# Varying a minibinder against a fungal TIM barrel domain protein

The starting design was a 71-residue minibinder that laid two helices against its target, a xylose isomerase-like TIM barrel domain-containing protein from Mucorineae. Its structures, and every gain, loss or tie described here, were computational estimates rather than measurements.

Target sequence: MPAAIVDNLICSISKYLPNYQKSVKNLIHEGYEIVGYARKSPGDEDENDRIRLLQDMINNLSERSFAQRIYVSPSSCASTPFFERDLKRNDNIMGKLENIRGNSQDMLEYLSSVDHDICLTSIDFAGLTSRTNDIIQLVEDNPSIKKIAIDTFAISNEVFLFDADSLKMDDKLLENFNCRKQLF

Starting binder: SEAAQRRLLAKHIATQLRKLARALAREEMRENGPQDPERVYQDQLRYVSRRNKKLHPDPEVARLVAQELGL

Here is the predicted structure of the unmutated complex.
């Protein structure tokens, strides 16, 4: 690999997180609230490991994206529609998490009640949903959501910032949520 | 705080420089034949860390990155 290409990659790596964080700070200055959402699929890991992994996601949303309110689905599939998540409460796991406001049902209630602009952020595309229709329904049902930010830190070290209106109108942007891209 | 943000940034850069060094090591061994993978990786890691130190605009972040990499 040519040295000039290596230097360009190093510069891109160095600027990526600060540029993203500058964009988020600009949104906050414009009156946006940054709302974080973390999801963990059902699985066999013990409860303490699940809590630790969820807490790492919560901390990343707070530190990297400046999320001011964070909601958590402690055991929901990416393919489950948002309105069906967390219908069975898990007060034990939720009570052991720090810096959260509630589950996905609490998030949907909050989003429907606000009259200011929201940037909704998650870790990975599947961390929000694996279904394009769920994104369309979410943004149509919650017009306060003006931006969606996807932090793929663990997979590709990219952050994607979308206009909610563009997602409703552009099938190419929506395909990011339909693809099962997993880091192996 | 600024110090906490510098540490967060340094951890991010260190993680990505490790990935870059692994990719460069795979390319080196693909092009120039089998070698000790860990030695080739460490050579590439020192290389990208030196380039980052020269290129990064904040010397304290570059120092923290090298520290994160164990260099």
């Amino acid at each position: 690999m040519p040295a000039a290409i290596v230097d360009n990659l190093i510069c891109s790596i160095s600027k990526y997180l600060p540029n993203y964080q500058k964009s988020v700070k600009n949104l906050i200055h414009e009156g946006y609230e940054i709302v974080g959402y973390a999801r963990k699929s059902p699985g066999d890991e013990d409860e303490n490991d699940r809590i630790r992994l969820l807490q790492d996601m919560i901390n990343n949303l707070s530190e990297r994206s400046f999320a001011q309110r964070i909601y958590v689905s402690p055991s929901s599939c990416a393919s489950t529609p948002f309105f069906e998540r967390d219908l069975k409460r898990n007060d034990n796991i939720m009570g052991k998490l720090e810096n959260i406001r509630g589950n996905s049902q609490d998030m949907l209630e909050y989003l429907s009640s606000v009259d200011h602009d929201i940037c909704l952020t998650s870790i990975d595309f599947a961390g929000l949903t694996s279904r394009t229709n769920d994104i369309i329904q979410l943004v149509e049902d919650n017009p306060s959501i003006k931006k969606i930010a996807i932090d793929t830190f663990a997979i590709s070290n990219e952050v994607f910032l979308f206009d909610a209106d563009s997602l409703k109108m552009d099938d190419k942007l929506l395909e990011n949520f339909n693809c099962r891209k997993q880091l192996f | 705080s600024e110090a906490a943000q510098r540490r967060l940034l340094a951890k991010h850069i260190a993680t990505q420089l490790r990935k870059l060094a692994r990719a460069l090591a795979r390319e080196e061994m693909r092009e120039n034949g089998p070698q000790d993978p860990e030695r080739v990786y460490q050579d590439q890691l020192r290389y990208v860390s030196r380039r980052n130190k020269k290129l990064h605009p904040d010397p304290e972040v570059a120092r923290l990155v090298a520290q994160e990499l164990g260099l």

The binder's first helix ran along a largely hydrophobic stretch of the target, from M1 and V6 through L9 and I13 to L17 and P18. Its second helix covered target I10 and made polar contacts with target D7 and S14. Each variant was built from, and compared with, the best design so far, called the incumbent.

## L24Y/E27D

Binder L24 rested against target M1 and V6, while binder E27 touched M1 and hydrogen-bonded to its backbone. Predicted binding by the L24Y/E27D variant trailed far behind that of the incumbent. No reliable placement emerged. A bulkier ring or a shorter acid could each have disturbed the fit at the target's N-terminus.

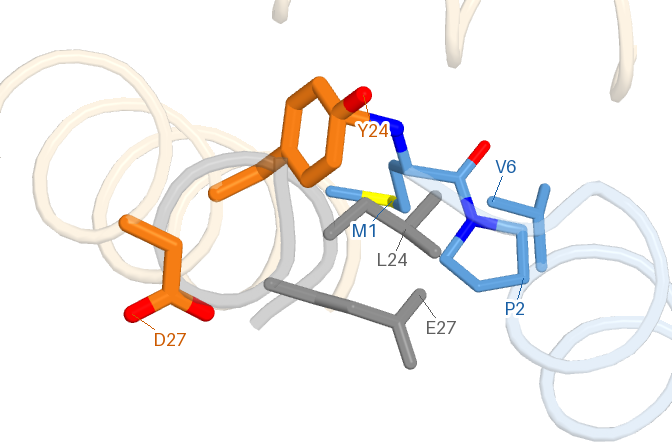
L24Y/E27D near target M1 and V6, with old side chains in gray, new ones in orange and target residues in blue. Throughout, dashed lines are the polar contacts of just the one model drawn; the discussion ignores those that don't recur across predictions.

## L8I/Q16N

Binder L8 touched target E63, and binder Q16 lay against target I13 and N157. Introducing L8I/Q16N gave tighter predicted binding, and this variant became the incumbent.

Both new residues kept those partners, and N16 added a hydrogen bond to N157. Binder H12 and T15 also engaged N157, and binder K19 bonded to the backbone of target S156, although H12 lost target F153. The shorter amide may have let the helix settle closer, but neither change was tested alone.

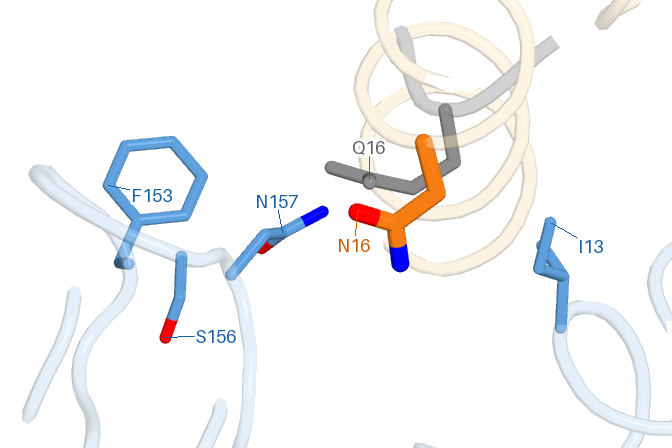
Q16N with target I13, F153, S156 and N157.

## L24Y

Here binder L24, the neighbor of target M1 and V6, was changed by itself. With L24Y, the complex was predicted to form far less readily, and the binder could not be placed with confidence. Tyrosine was therefore damaging even without E27D, perhaps because its rigid ring did not fit where leucine had.

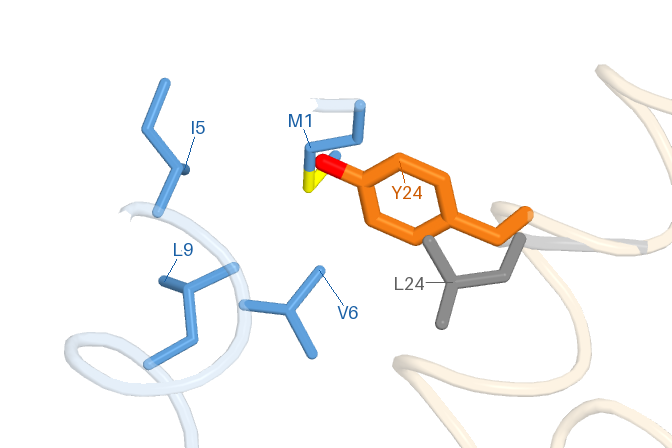
L24Y laid onto the earlier design's pose, beside target M1, I5, V6 and L9.

## E27L/R51N

Binder E27 hydrogen-bonded to the backbone of target M1, and binder R51 formed a salt bridge with target D7 while leaning on I10. E27L/R51N sent predicted binding sharply down, leaving the pose uncertain. Leucine has no side-chain hydrogen bonding and asparagine has no charge, so either loss could have been responsible.

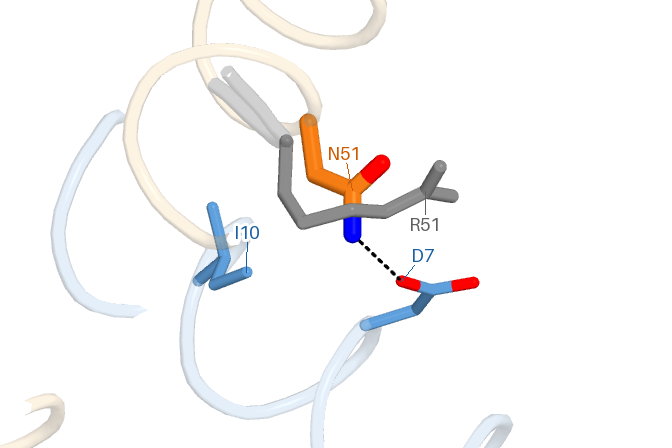
R51N with target D7 and I10.

## R51Y/H56L

Binder R51 spanned target D7 and I10, whereas H56, in a binder loop, only grazed target S14. Modelled binding by R51Y/H56L fell far short of the incumbent's, with no dependable pose. Removing the charge opposite D7 was a plausible cause, though H56L may have contributed.

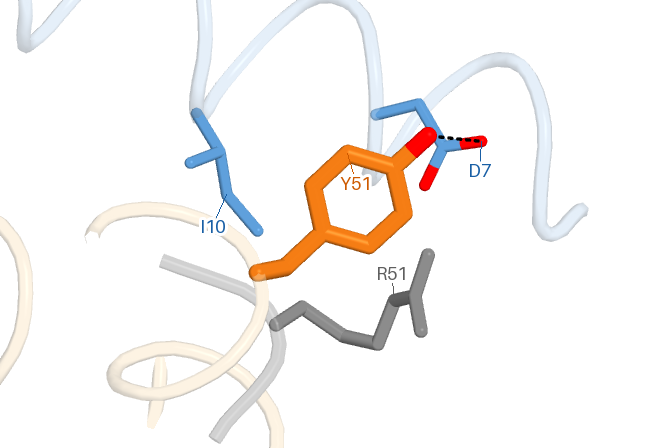
R51Y with target D7 and I10.

## L20Y

Binder L20 sat against target L9. Introducing L20Y gave much looser predicted binding.

The tyrosine reached target V6, L9, I10 and I13, but binder H12 lost its backbone hydrogen bond to target N157, and binder T15 and I13 lost contacts too. The ring may have shifted the helix: more neighbors for one side chain did not mean a better interface.

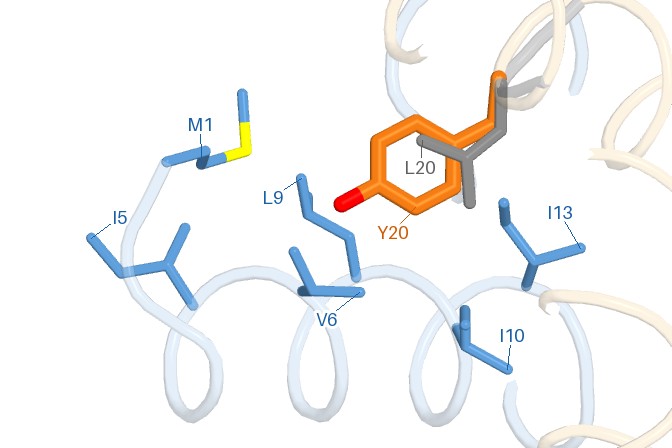
L20Y with target V6, L9, I10 and I13, the old binder laid onto the new pose.

## N16F/K19Y/R51K

Binder N16 touched target I13 and hydrogen-bonded to N157, binder K19 bonded to the backbone of target S156, and binder R51 paired with target D7. After N16F/K19Y/R51K, the complex was expected to form much less readily.

K51 preserved the salt bridge. F16 touched target L9, I13 and N157 without the hydrogen bond, and Y19 merely brushed target A154. Trading polar links for aromatic bulk may have cost more than new contacts with target E63 and R64 repaid, but the three changes were not separated.

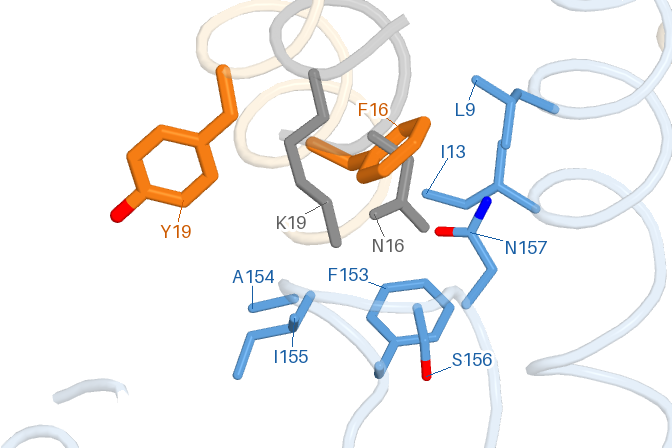
N16F/K19Y with target L9, I13, A154, S156 and N157.

## L9V

Binder L9 lay against target P18. L9V left predicted binding about flat, so the incumbent stayed. Valine still met P18, and binder H12 regained target F153. A smaller hydrophobic side chain apparently sufficed here.

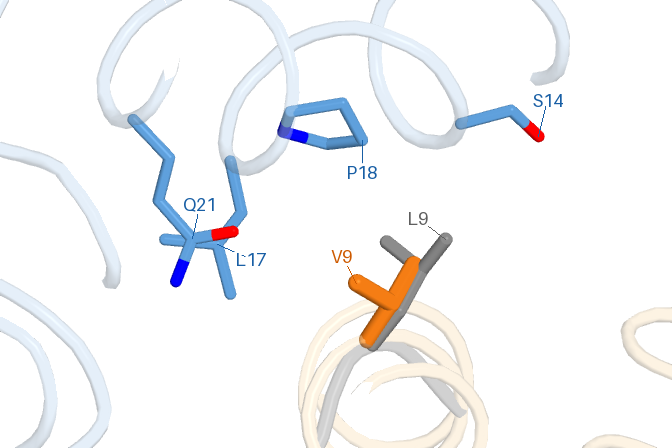
L9V with target S14, L17, P18 and Q21.

## I8V/H12N/H56Y

Binder I8 touched target E63, binder H12 touched target L17 and hydrogen-bonded to N157, and binder H56 skimmed target S14. Predicted binding by I8V/H12N/H56Y surpassed that of the incumbent, and all three changes were carried forward.

V8 kept E63. N12 exchanged N157 for target F153 and R64, hydrogen-bonding to the latter, and Y56 lay against target S14 and K15. Binder N16 also gained a bond to the F153 backbone. This reorganized polar network may have helped, though no single change could be credited.

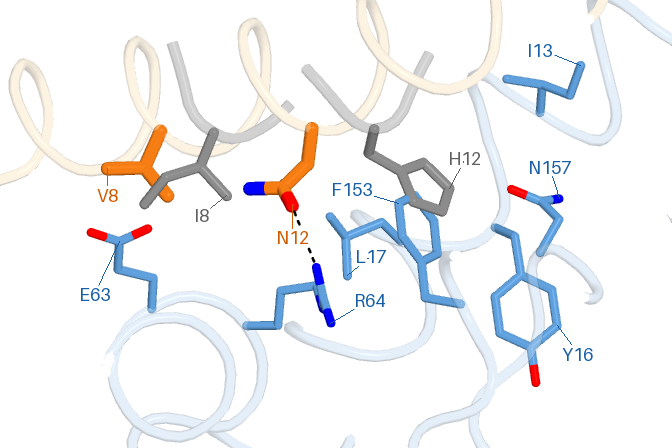
H12N/I8V with target L17, E63, R64, F153 and N157.

## K19L/L24K

Binder K19 now bonded to the backbone of target A154 and touched F184, while binder L24 still covered target M1 and V6. Introducing K19L/L24K gave far looser predicted binding and no trustworthy pose. The pair removed a hydrogen-bond donor and put a charge on a hydrophobic patch, either of which could have hurt.

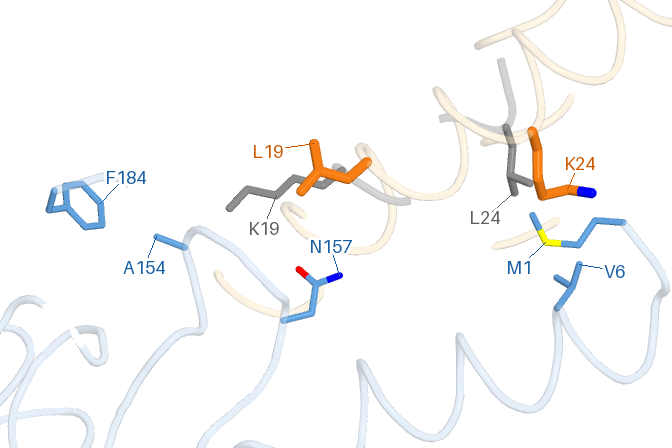
K19L/L24K with target M1, V6, A154 and F184.

## N12D/L55N

Binder N12 contacted target L17, R64 and F153, and binder L55 rested on target D7 and C11. With N12D/L55N, the modelled complex formed far less readily.

D12 made a salt bridge with R64 but left L17 and F153. N55 gave up leucine's contacts, making a backbone hydrogen bond to target K15 instead. The new polar links probably did not make up for the packing lost at both sites.

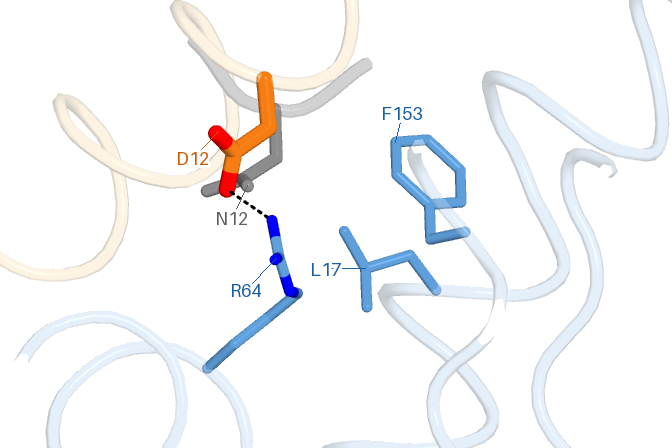
N12D with target L17, R64 and F153.

## L9Q

In this incumbent, binder L9 touched both L17 and P18 of the target. L9Q brought predicted binding steeply down. Glutamine kept P18 and hydrogen-bonded to target Q21, but lost L17. Since valine had been tolerated earlier, nonpolar character seemed to matter more than size.

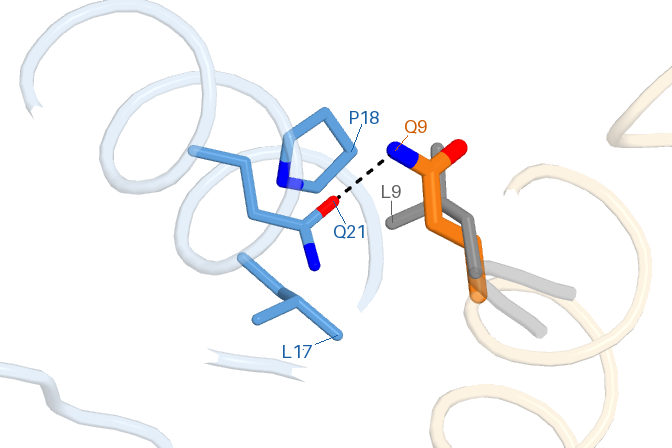
L9Q with target L17, P18 and Q21.

## A23R

Binder A23 had no consistent contact with the target. Predicted binding by A23R exceeded that of the incumbent, which it replaced. The arginine lay against target M1 and hydrogen-bonded to the backbone of target L183. Its length probably let it span a gap that alanine could not, with no existing contact sacrificed.

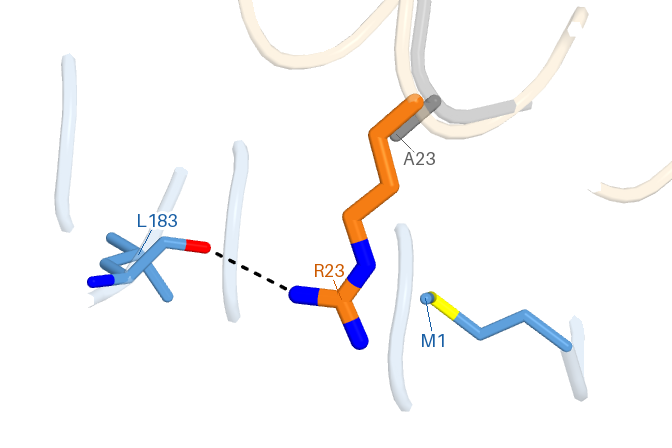
A23R with target M1 and L183.

## N12H/Y56H

Binder N12 touched target L17 and F153 and bonded to R64, while binder Y56 met target S14 and K15. Introducing N12H/Y56H, which restored both original histidines, gave tighter predicted binding and a new incumbent.

H12 kept asparagine's partners and added a hydrogen bond to target E63. H56 kept S14, and binder P57 took up K15. Histidine's ability to pack while donating and accepting hydrogen bonds may have suited position 12, although the two changes were not isolated. Changes accepted as a group evidently need not all be optimal.

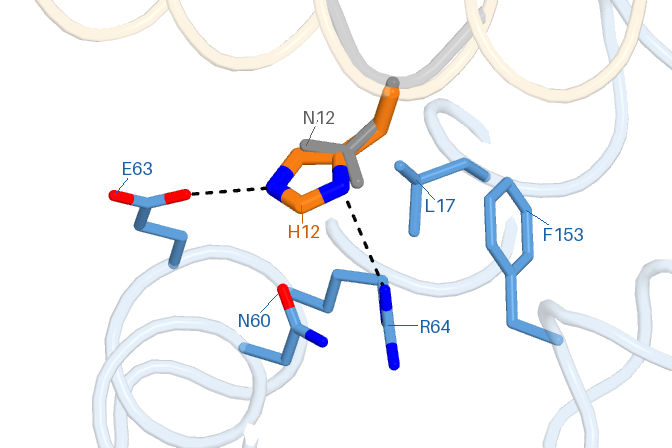
N12H with target L17, E63, R64 and F153.

## L55G

Binder L55 covered target D7, I10 and C11. With L55G, the complex was predicted to form much less readily, and its arrangement was uncertain. Glycine removed the side chain and tends to destabilize helices, so both packing and local structure may have suffered.

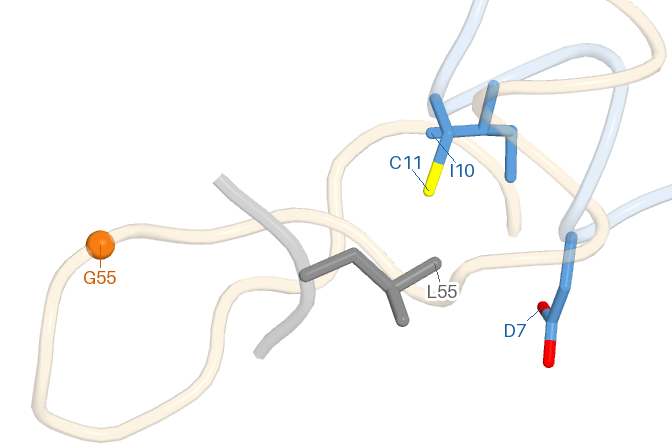
L55G laid onto the earlier design's pose, beside target D7, I10 and C11.

## The resulting design

The best design overall was the N12H/Y56H variant, which differed from the start by L8V/Q16N/A23R. Its predicted binding was far stronger than the starting design's, and its interface was modelled with confidence.

Final binder: SEAAQRRVLAKHIATNLRKLARRLAREEMRENGPQDPERVYQDQLRYVSRRNKKLHPDPEVARLVAQELGL

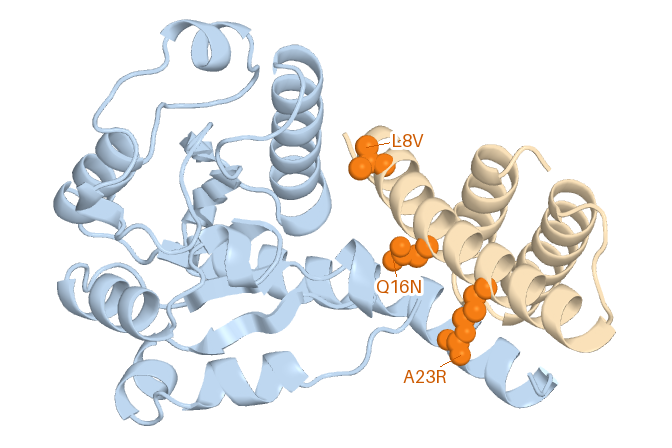
The final complex, with the target in pale blue, the binder in pale orange and side chains that differ from the start as orange spheres.

## What this target wants from a binder

The predictions favored aliphatic side chains over the target's hydrophobic stretch: binder L24 on M1 and V6, L20 on L9 and I13, L55 on D7, I10 and C11, and leucine or valine at binder position 9 beside P18.

Around that core, they favored polar side chains that also packed. Binder R23 reached the backbone of target L183, a benefit shown by a single change. Support came only from combined changes for binder H12 at target E63 and R64, N16 at F153 and N157, K19 at the A154 backbone, and a positive charge at binder position 51 opposite D7.

The predictions argued against tyrosine at binder positions 20 and 24, glutamine at 9 and glycine at 55. More broadly, they disfavored gaining a hydrogen bond or salt bridge at the expense of established hydrophobic packing.